# Designing a nanobody against capsule synthesis protein PGA_cap

The target, PGA_cap from Pseudomonadota (possibly one domain of it): MSSSGVPLDWAAGDGSPGVNVLADLSSAAVSAIAADVGRGREPGELALVSLHWGGNWGYAIPDAHRAFAHRLIDEAGVDLVWGHSSHHPLGIEVYRGRLILYGCGDLINDYEGITGHEAFRDDLALLYFPTLRPADGRLERLVMVPLQRRHFRLERAPRDEAEWLCRMLNREGRPLGTRVRQDGPDRLVLEWQAEH

The starting nanobody, numbered sequentially like the target: QVQLVESGGGSVQAGGSLRLSCAASGSISSILLMAWFRQAPGKGREGVAVIAQVAIYADAVKGRFTISQDNAKNTLYLQMNSLKPEDTAMYYCAAVLSVIVLLFNKLERNVDYWGQGTQVTVSS

Co-folded model of the target and the binder:
Amino acid sequence: MSSSGVPLDWAAGDGSPGVNVLADLSSAAVSAIAADVGRGREPGELALVSLHWGGNWGYAIPDAHRAFAHRLIDEAGVDLVWGHSSHHPLGIEVYRGRLILYGCGDLINDYEGITGHEAFRDDLALLYFPTLRPADGRLERLVMVPLQRRHFRLERAPRDEAEWLCRMLNREGRPLGTRVRQDGPDRLVLEWQAEH
Amino acid sequence: QVQLVESGGGSVQAGGSLRLSCAASGSISSILLMAWFRQAPGKGREGVAVIAQVAIYADAVKGRFTISQDNAKNTLYLQMNSLKPEDTAMYYCAAVLSVIVLLFNKLERNVDYWGQGTQVTVSS
Repeated sequence: MSSSGVPLDWAAGDGSPGVNVLADLSSAAVSAIAADVGRGREPGELALVSLHWGGNWGYAIPDAHRAFAHRLIDEAGVDLVWGHSSHHPLGIEVYRGRLILYGCGDLINDYEGITGHEAFRDDLALLYFPTLRPADGRLERLVMVPLQRRHFRLERAPRDEAEWLCRMLNREGRPLGTRVRQDGPDRLVLEWQAEH
Repeated sequence: QVQLVESGGGSVQAGGSLRLSCAASGSISSILLMAWFRQAPGKGREGVAVIAQVAIYADAVKGRFTISQDNAKNTLYLQMNSLKPEDTAMYYCAAVLSVIVLLFNKLERNVDYWGQGTQVTVSS
């Protein structure tokens, strides 16, 4: 049926790659994603959705973003939601056994030194290593590797920077039902309660 | 435009290791994710590993292969350990500029740039 007013065919010139931007977080957008998943999916295949949403700075996760991510999982068969636009990691949710990363920060950036947002620590990043169950895509484990950008390179973050990220993820994860444990000096592990 | 050049392929005995490299140049800031694919003789090209902020692997290589990148050198790596004869294939580096719905086994349809490939041969 009608999309959010923007066709799924984004390219004005045939075959041109472009930035995939959702027009809104509507039921029509959920239906369009569900159709795209259903058109190509084979049994046992994992479906991931990459969303460019939200602001560059700040930890608040709008209720509309949570609702949309939940609907993608419930209605579109999505196994993992991967959000970006934030310059720093955001809280993590596991909804009905599915991983939602509301914002991942930057691994690749070309910033010339952004001032005024130092409290968010955009020099710190995470690389996310989910283990998904092959039969149904449920999250079995999430290991995260803290990194720090120094001299235009991403390096393993020192223990104290990994501890900072751990505290931040615990603070932001509490309303989302997740906790994070540091496993040695350079690994973070997600904890959550299994679905009832 | 993006150019991708693979290296590091070769012949190795089963159980051995190889490390593939993919040097990226051009408009690399526009890349959303990078991936390794492989194509065995007489078979279609299949995804092996994908990396962005999230790393995802094909079931056949989980625990044996590790994808990583060095942003300072604009280089993607595939560390391949415990190699098996079934891993024999031409290995390709790939870059994707944008995608909303990613189906791992259909990722090839979203690839915008391919490398030329590097051969890996694993003898028993």

Every structure and binding effect here is a computational prediction, and none comes from experiment.

## 1. Binder positions 98, 101 and 102

Should we expect serine 98 to asparagine, valine 101 to tyrosine and leucine 102 to isoleucine to leave binding intact, or change it? Predicted binding stays about the same, so the starting design remains the baseline.

In the binder's CDR3 loop, Tyr101 hydrogen-bonds to target Asp36, which valine's side chain cannot do. Asn98 settles against target Gly18, and Ile102 shifts its backbone pairing from target Leu48 to Ser50. Binder Arg109 gains a salt bridge to Asp36, while binder Lys106 loses its bridges to target Glu42 and Glu45. Gains and losses may cancel.

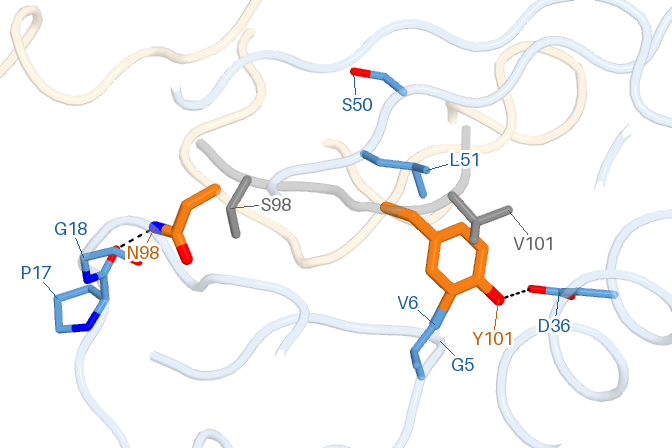
Valine 101 to tyrosine and serine 98 to asparagine near target Gly18, Asp36 and Leu51, with old side chains gray (laid onto the new pose), new ones orange and target residues blue. Here and below, any dashes link polar atoms that lie close in one sampled model; the text follows the consensus of the predictions, so the two can differ.

## 2. Binder positions 33 and 112

What are leucine 33 to threonine and aspartate 112 to tyrosine likely to do to binding? They are predicted to diminish it sharply, and the baseline stays.

The variant has no reliable pose. Binder Leu33, in CDR1, only grazes target Trp82, and binder Asp112 has no lasting target contact, so the contacts do not explain the loss.

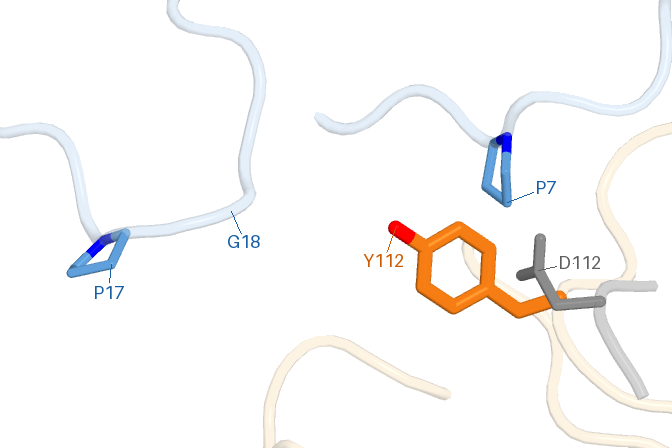
Aspartate 112 to tyrosine, with target Pro7, Pro17 and Gly18.

## 3. Binder positions 32 and 104

Do leucine 32 to proline and phenylalanine 104 to tyrosine make this a weaker binder? Yes, a far weaker one in the prediction, and neither is kept.

The model cannot place this variant with confidence. In the baseline, binder Leu32 rests on target Trp82, while binder Phe104 brushes target Glu45 and Leu46. Proline restricts the backbone and may distort CDR1, though the tyrosine could also contribute.

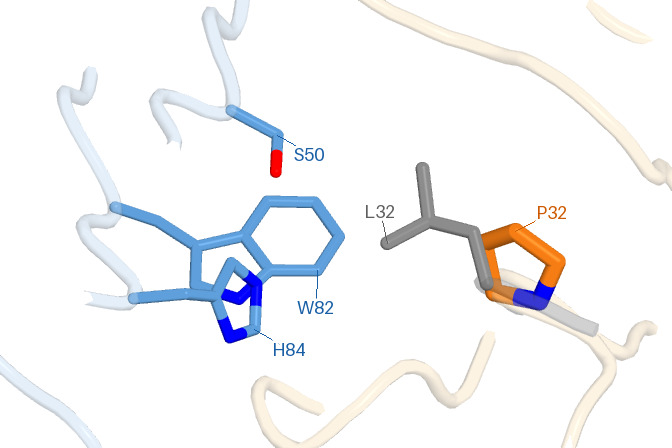
Leucine 32 to proline, with target Ser50, Trp82 and His84.

## 4. Binder positions 100 and 103

Should we expect isoleucine 100 to threonine and leucine 103 to isoleucine to change binding? Yes, for the better, the model predicts. This variant becomes the baseline.

Binder Thr100 gives up isoleucine's packing on target Asn20, Leu22 and Ile33 but keeps the backbone hydrogen bond to Ser50. Binder Ile103 still lies against target Arg41, Glu45 and Ala47, and binder Ile56 gains contact with target Pro130. Both new residues branch at the beta carbon, which favors an extended backbone and may suit pairing with the target's strand.

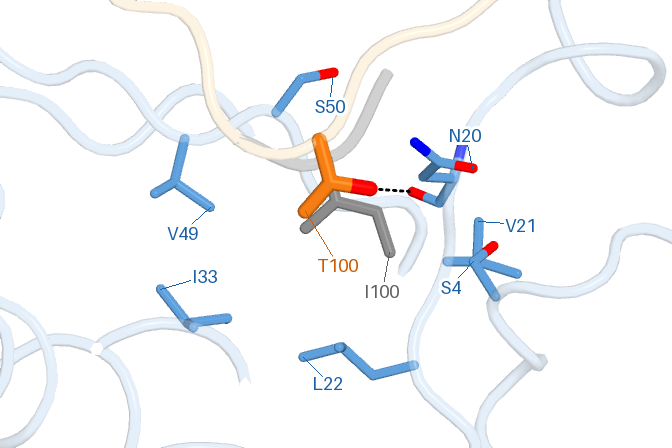
Isoleucine 100 to threonine, with target Asn20, Leu22, Ile33 and Ser50.

## 5. Binder positions 54 and 99

What are valine 54 to glutamate and valine 99 to serine likely to do? They are expected to diminish binding greatly, so the baseline stands.

No dependable pose emerges. Binder Val54, in CDR2, sits against target Trp82 and Pro130, a nonpolar spot where burying a charge is probably costly. Binder Val99 hardly reaches target Ser50, but its mutation may matter too.

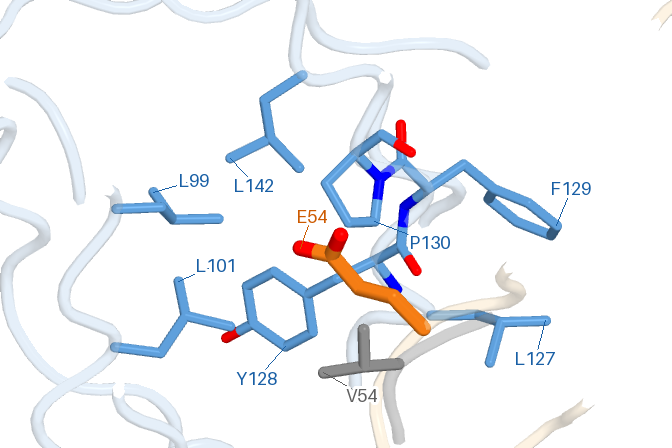
Valine 54 to glutamate, laid onto the earlier pose, with target Leu101, Tyr128 and Pro130.

## 6. Binder positions 53 and 55

Do glutamine 53 to serine and alanine 55 to glutamine weaken the binder? Yes, predicted binding is weaker, and both are dropped.

Binder Gln53 hydrogen-bonds to target Trp82 and the backbone of Gly105, and packs on Leu107. Serine loses these contacts, probably because it is too short. Binder Gln55 merely repeats alanine's backbone bond to target Tyr128 and its packing on Phe129.

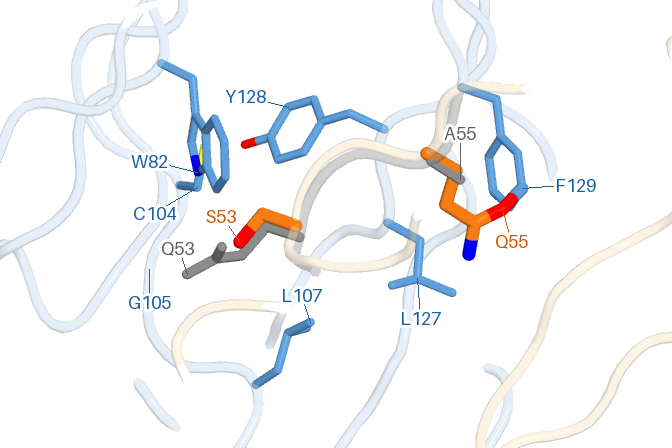
Glutamine 53 to serine and alanine 55 to glutamine, with target Trp82, Gly105, Leu107, Tyr128 and Phe129.

## 7. Binder positions 51, 53 and 97

Should we expect isoleucine 51 to valine, glutamine 53 to leucine and leucine 97 to isoleucine to leave binding intact? No, the prediction is much worse, and the baseline is unchanged.

Binder Leu53 still packs on target Cys104 and Leu107, but has no amide to bond with Trp82 or Gly105. The shorter binder Val51 loses touch with target Leu127, and the two losses may add up. Neither residue at 97 holds a target contact.

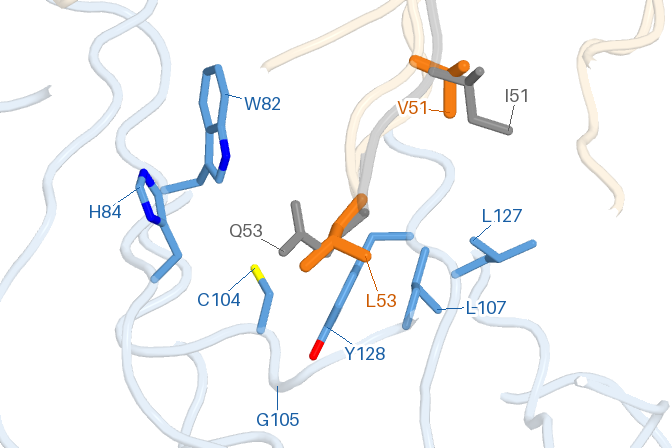
Glutamine 53 to leucine and isoleucine 51 to valine, with target Trp82, Gly105, Leu107 and Leu127.

## 8. Binder positions 99 and 106

What are valine 99 to serine and lysine 106 to tyrosine likely to do? They are predicted to diminish binding severely, so neither carries forward.

Binder Lys106 forms salt bridges with target Glu42 and Glu45 and a hydrogen bond to the Gly40 backbone. Uncharged tyrosine only leans on Gly40. Yet variant 1 loses those bridges without net harm, and binder Ser99 also appears in variant 5, so the serine may share responsibility.

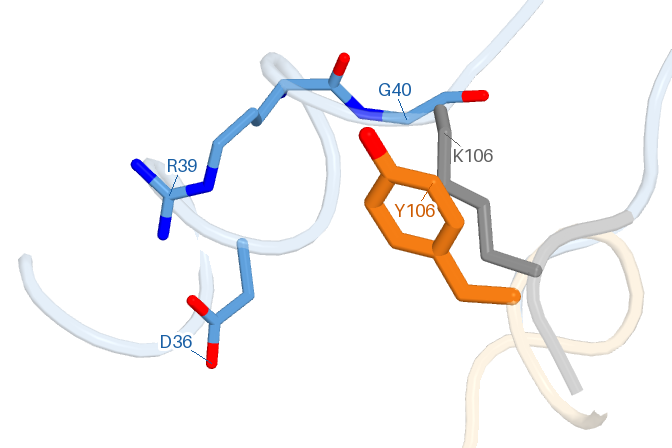
Lysine 106 to tyrosine, with the old binder laid onto the new pose, near target Asp36, Arg39 and Gly40.

## 9. Binder positions 101 and 103

Do valine 101 to isoleucine and isoleucine 103 to methionine give a weaker binder? Yes, according to the model, and the baseline holds.

Binder Ile101 touches the same target helix residues as valine: Ile33, Asp36 and Val37. Binder Met103 adds contact with Val37, while binder Gln53 trades its bond to target Trp82 for one to the Cys104 backbone. These contacts offer no clear reason for the decline.

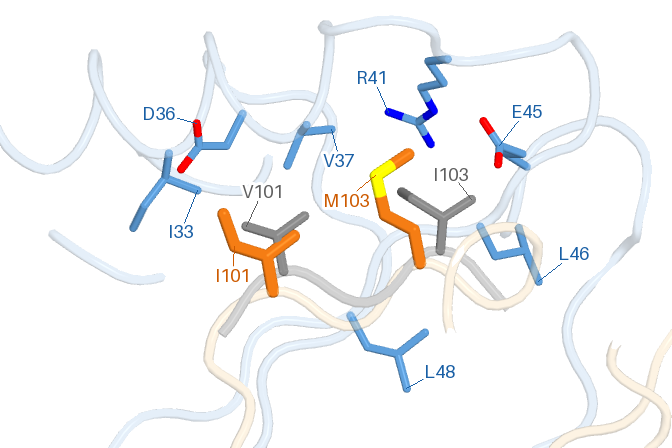
Isoleucine 103 to methionine and valine 101 to isoleucine, with target Ile33, Asp36, Val37, Arg41 and Glu45.

## 10. Binder positions 32 and 52

Should we expect leucine 32 to phenylalanine and alanine 52 to glycine to change binding? Yes, the computed change is for the better, and both join the baseline.

Binder Leu32 only skims target Ser50 and His84, whereas the larger Phe32 packs against them and Trp82. Binder Gly52 gives up alanine's contact with Trp82, perhaps making room for the ring. The gain comes even though binder Gln53 loses its hydrogen bond to Trp82, suggesting that bond is dispensable.

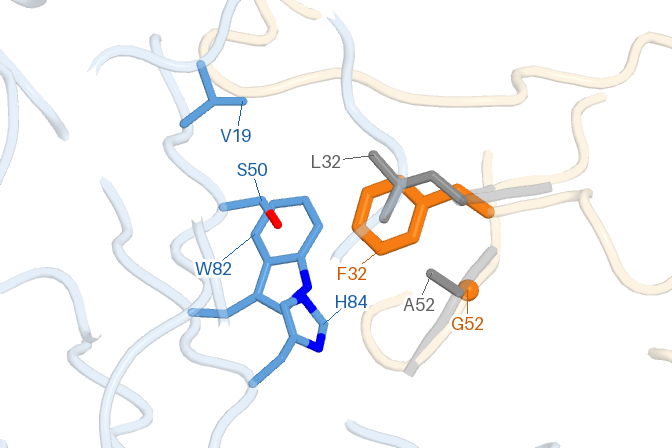
Leucine 32 to phenylalanine and alanine 52 to glycine, with target Ser50, Trp82 and His84.

## 11. Binder positions 100, 101 and 102

What are threonine 100 to leucine, valine 101 to leucine and leucine 102 to tyrosine likely to do? They are expected to diminish binding, so the baseline stays.

The backbone bonds to target Ser50 and Leu48 survive, and binder Leu101 adds packing on target Ile33 and Val49. However, the pose shifts and binder Ile103 leaves target Gly40. Three bulkier side chains together may fit this stretch less well.

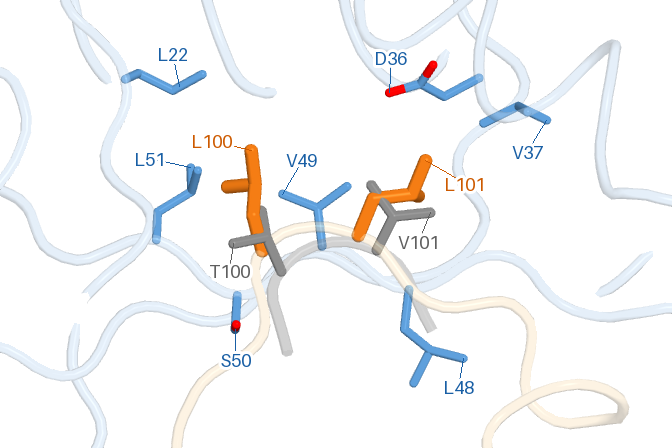
Valine 101 to leucine and threonine 100 to leucine, with target Asp36, Val37, Val49 and Ser50.

## 12. Binder positions 54, 57 and 102

Do valine 54 to proline, tyrosine 57 to histidine and leucine 102 to glutamine weaken the binder? Yes, predicted binding is far weaker, and all three are discarded.

The model finds no convincing pose. Proline may bend CDR2 where binder Val54 meets target Trp82 and Pro130, and glutamine brings a polar group to where binder Leu102 packs on target Leu48. Binder Tyr57 only brushes target Phe129. The three effects cannot be separated.

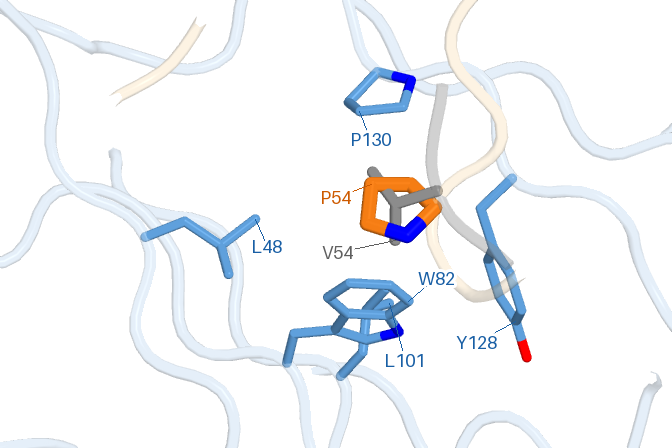
Valine 54 to proline, with target Leu48, Trp82 and Pro130.

## 13. Binder positions 53, 55 and 106

Should we expect glutamine 53 to tryptophan, alanine 55 to lysine and lysine 106 to arginine to leave binding intact? No, it is predicted to become far worse, and the baseline remains.

This variant has no trustworthy pose. Tryptophan may be too bulky for binder Gln53's place beside target Cys104 and Leu107, and binder Lys55 would bring a charge near target Phe129. Binder Arg106 keeps the positive charge that pairs with target Glu45, so it seems the mildest mutation.

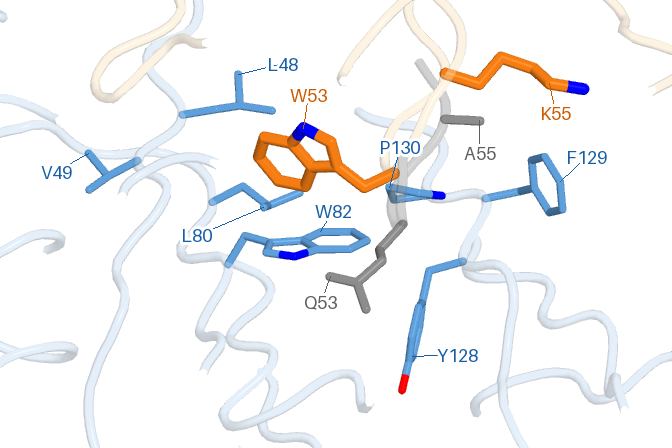
Glutamine 53 to tryptophan and alanine 55 to lysine, with target Trp82, Tyr128 and Phe129.

## 14. Binder positions 33 and 53

What are leucine 33 to methionine and glutamine 53 to leucine likely to do? They are predicted to diminish binding, and neither is adopted.

Binder Met33 packs on target Trp82, which leucine only grazes, but binder Leu53 cannot hydrogen-bond to target Gly105. The pose shifts, and binder Asp59 leaves target Pro134. Every variant replacing Gln53 loses ground, which points to its amide, although it is never mutated alone.

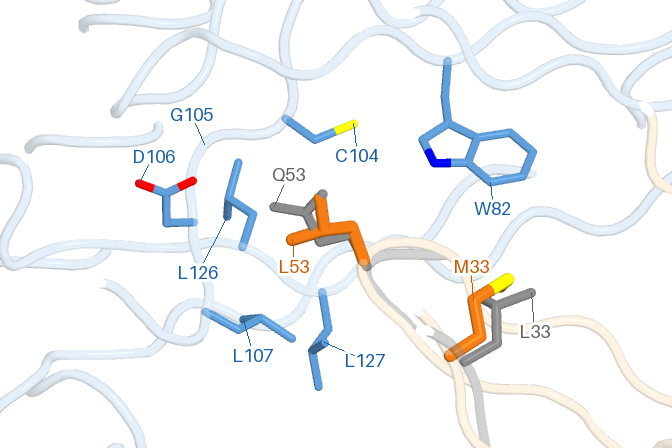
Glutamine 53 to leucine and leucine 33 to methionine, with target Trp82, Cys104, Gly105 and Leu107.

## 15. Binder positions 32, 102 and 104

Do phenylalanine 32 to glutamine, leucine 102 to isoleucine and phenylalanine 104 to tryptophan make a weaker binder? Not weaker but stronger, the model predicts, and all three are kept.

Binder Gln32 swaps aromatic packing for a hydrogen bond to target Ser50. Binder Ile102 retains leucine's contacts with target Leu48, and Trp104 adds a backbone bond to target Leu46, extending the strand pairing. As the pose shifts, binder Ile103 gains target Val37, while binder Ile56 loses target Leu48 and Pro130. The longer pairing may help, but no single mutation can be credited.

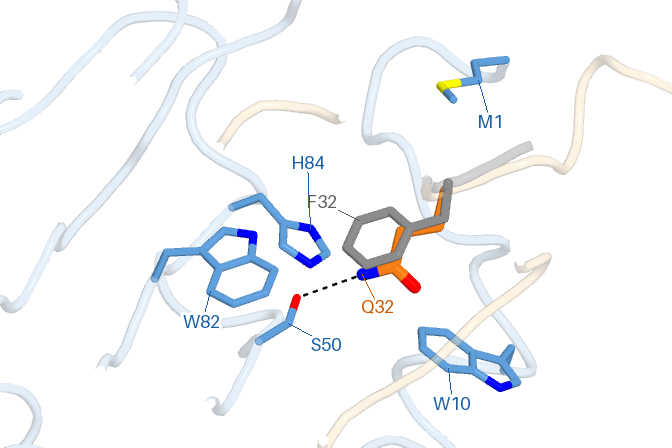
Phenylalanine 32 to glutamine, with target Ser50, Trp82 and His84.

## What the target asks of a binder

The best design is variant 15, with a confidently modelled interface and far better predicted binding than the start: QVQLVESGGGSVQAGGSLRLSCAASGSISSIQLMAWFRQAPGKGREGVAVIGQVAIYADAVKGRFTISQDNAKNTLYLQMNSLKPEDTAMYYCAAVLSVTVIIWNKLERNVDYWGQGTQVTVSS

It carries Gln32, Gly52, Thr100, Ile102, Ile103 and Trp104.

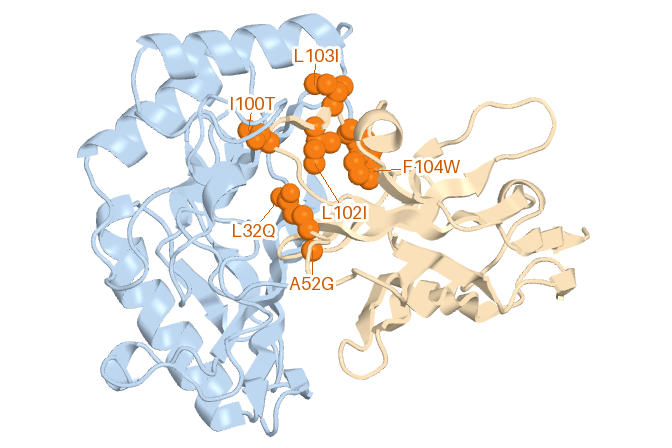
The final complex, with the target pale blue, the binder pale orange and side chains that differ from the start as orange spheres.

The predictions favor backbone pairing in two places. In CDR3, binder Thr100, Ile102 and Trp104 pair with target Ser50, Leu48 and Leu46. Compact, beta-branched side chains suit positions 100 to 103, with Val101 and Ile103 resting on the target helix around Val37, and Lys106 supplies a positive charge for target Glu42 and Glu45.

In CDR2, binder Gln53 and Ala55 pair with target Tyr128. The predictions favor keeping glutamine at 53 to reach target Gly105, along with nonpolar Ile51 on target Leu127 and Val54 on target Trp82 and Pro130. Binder position 32 accepts either an aromatic ring or a hydrogen-bonding amide near target Ser50.

They disfavor variants with proline at binder position 32 or 54, a charge at 54 or 55, serine at 99, or replacements for Gln53 or Lys106. Each of these comes with other mutations, so the individual warnings remain inferences.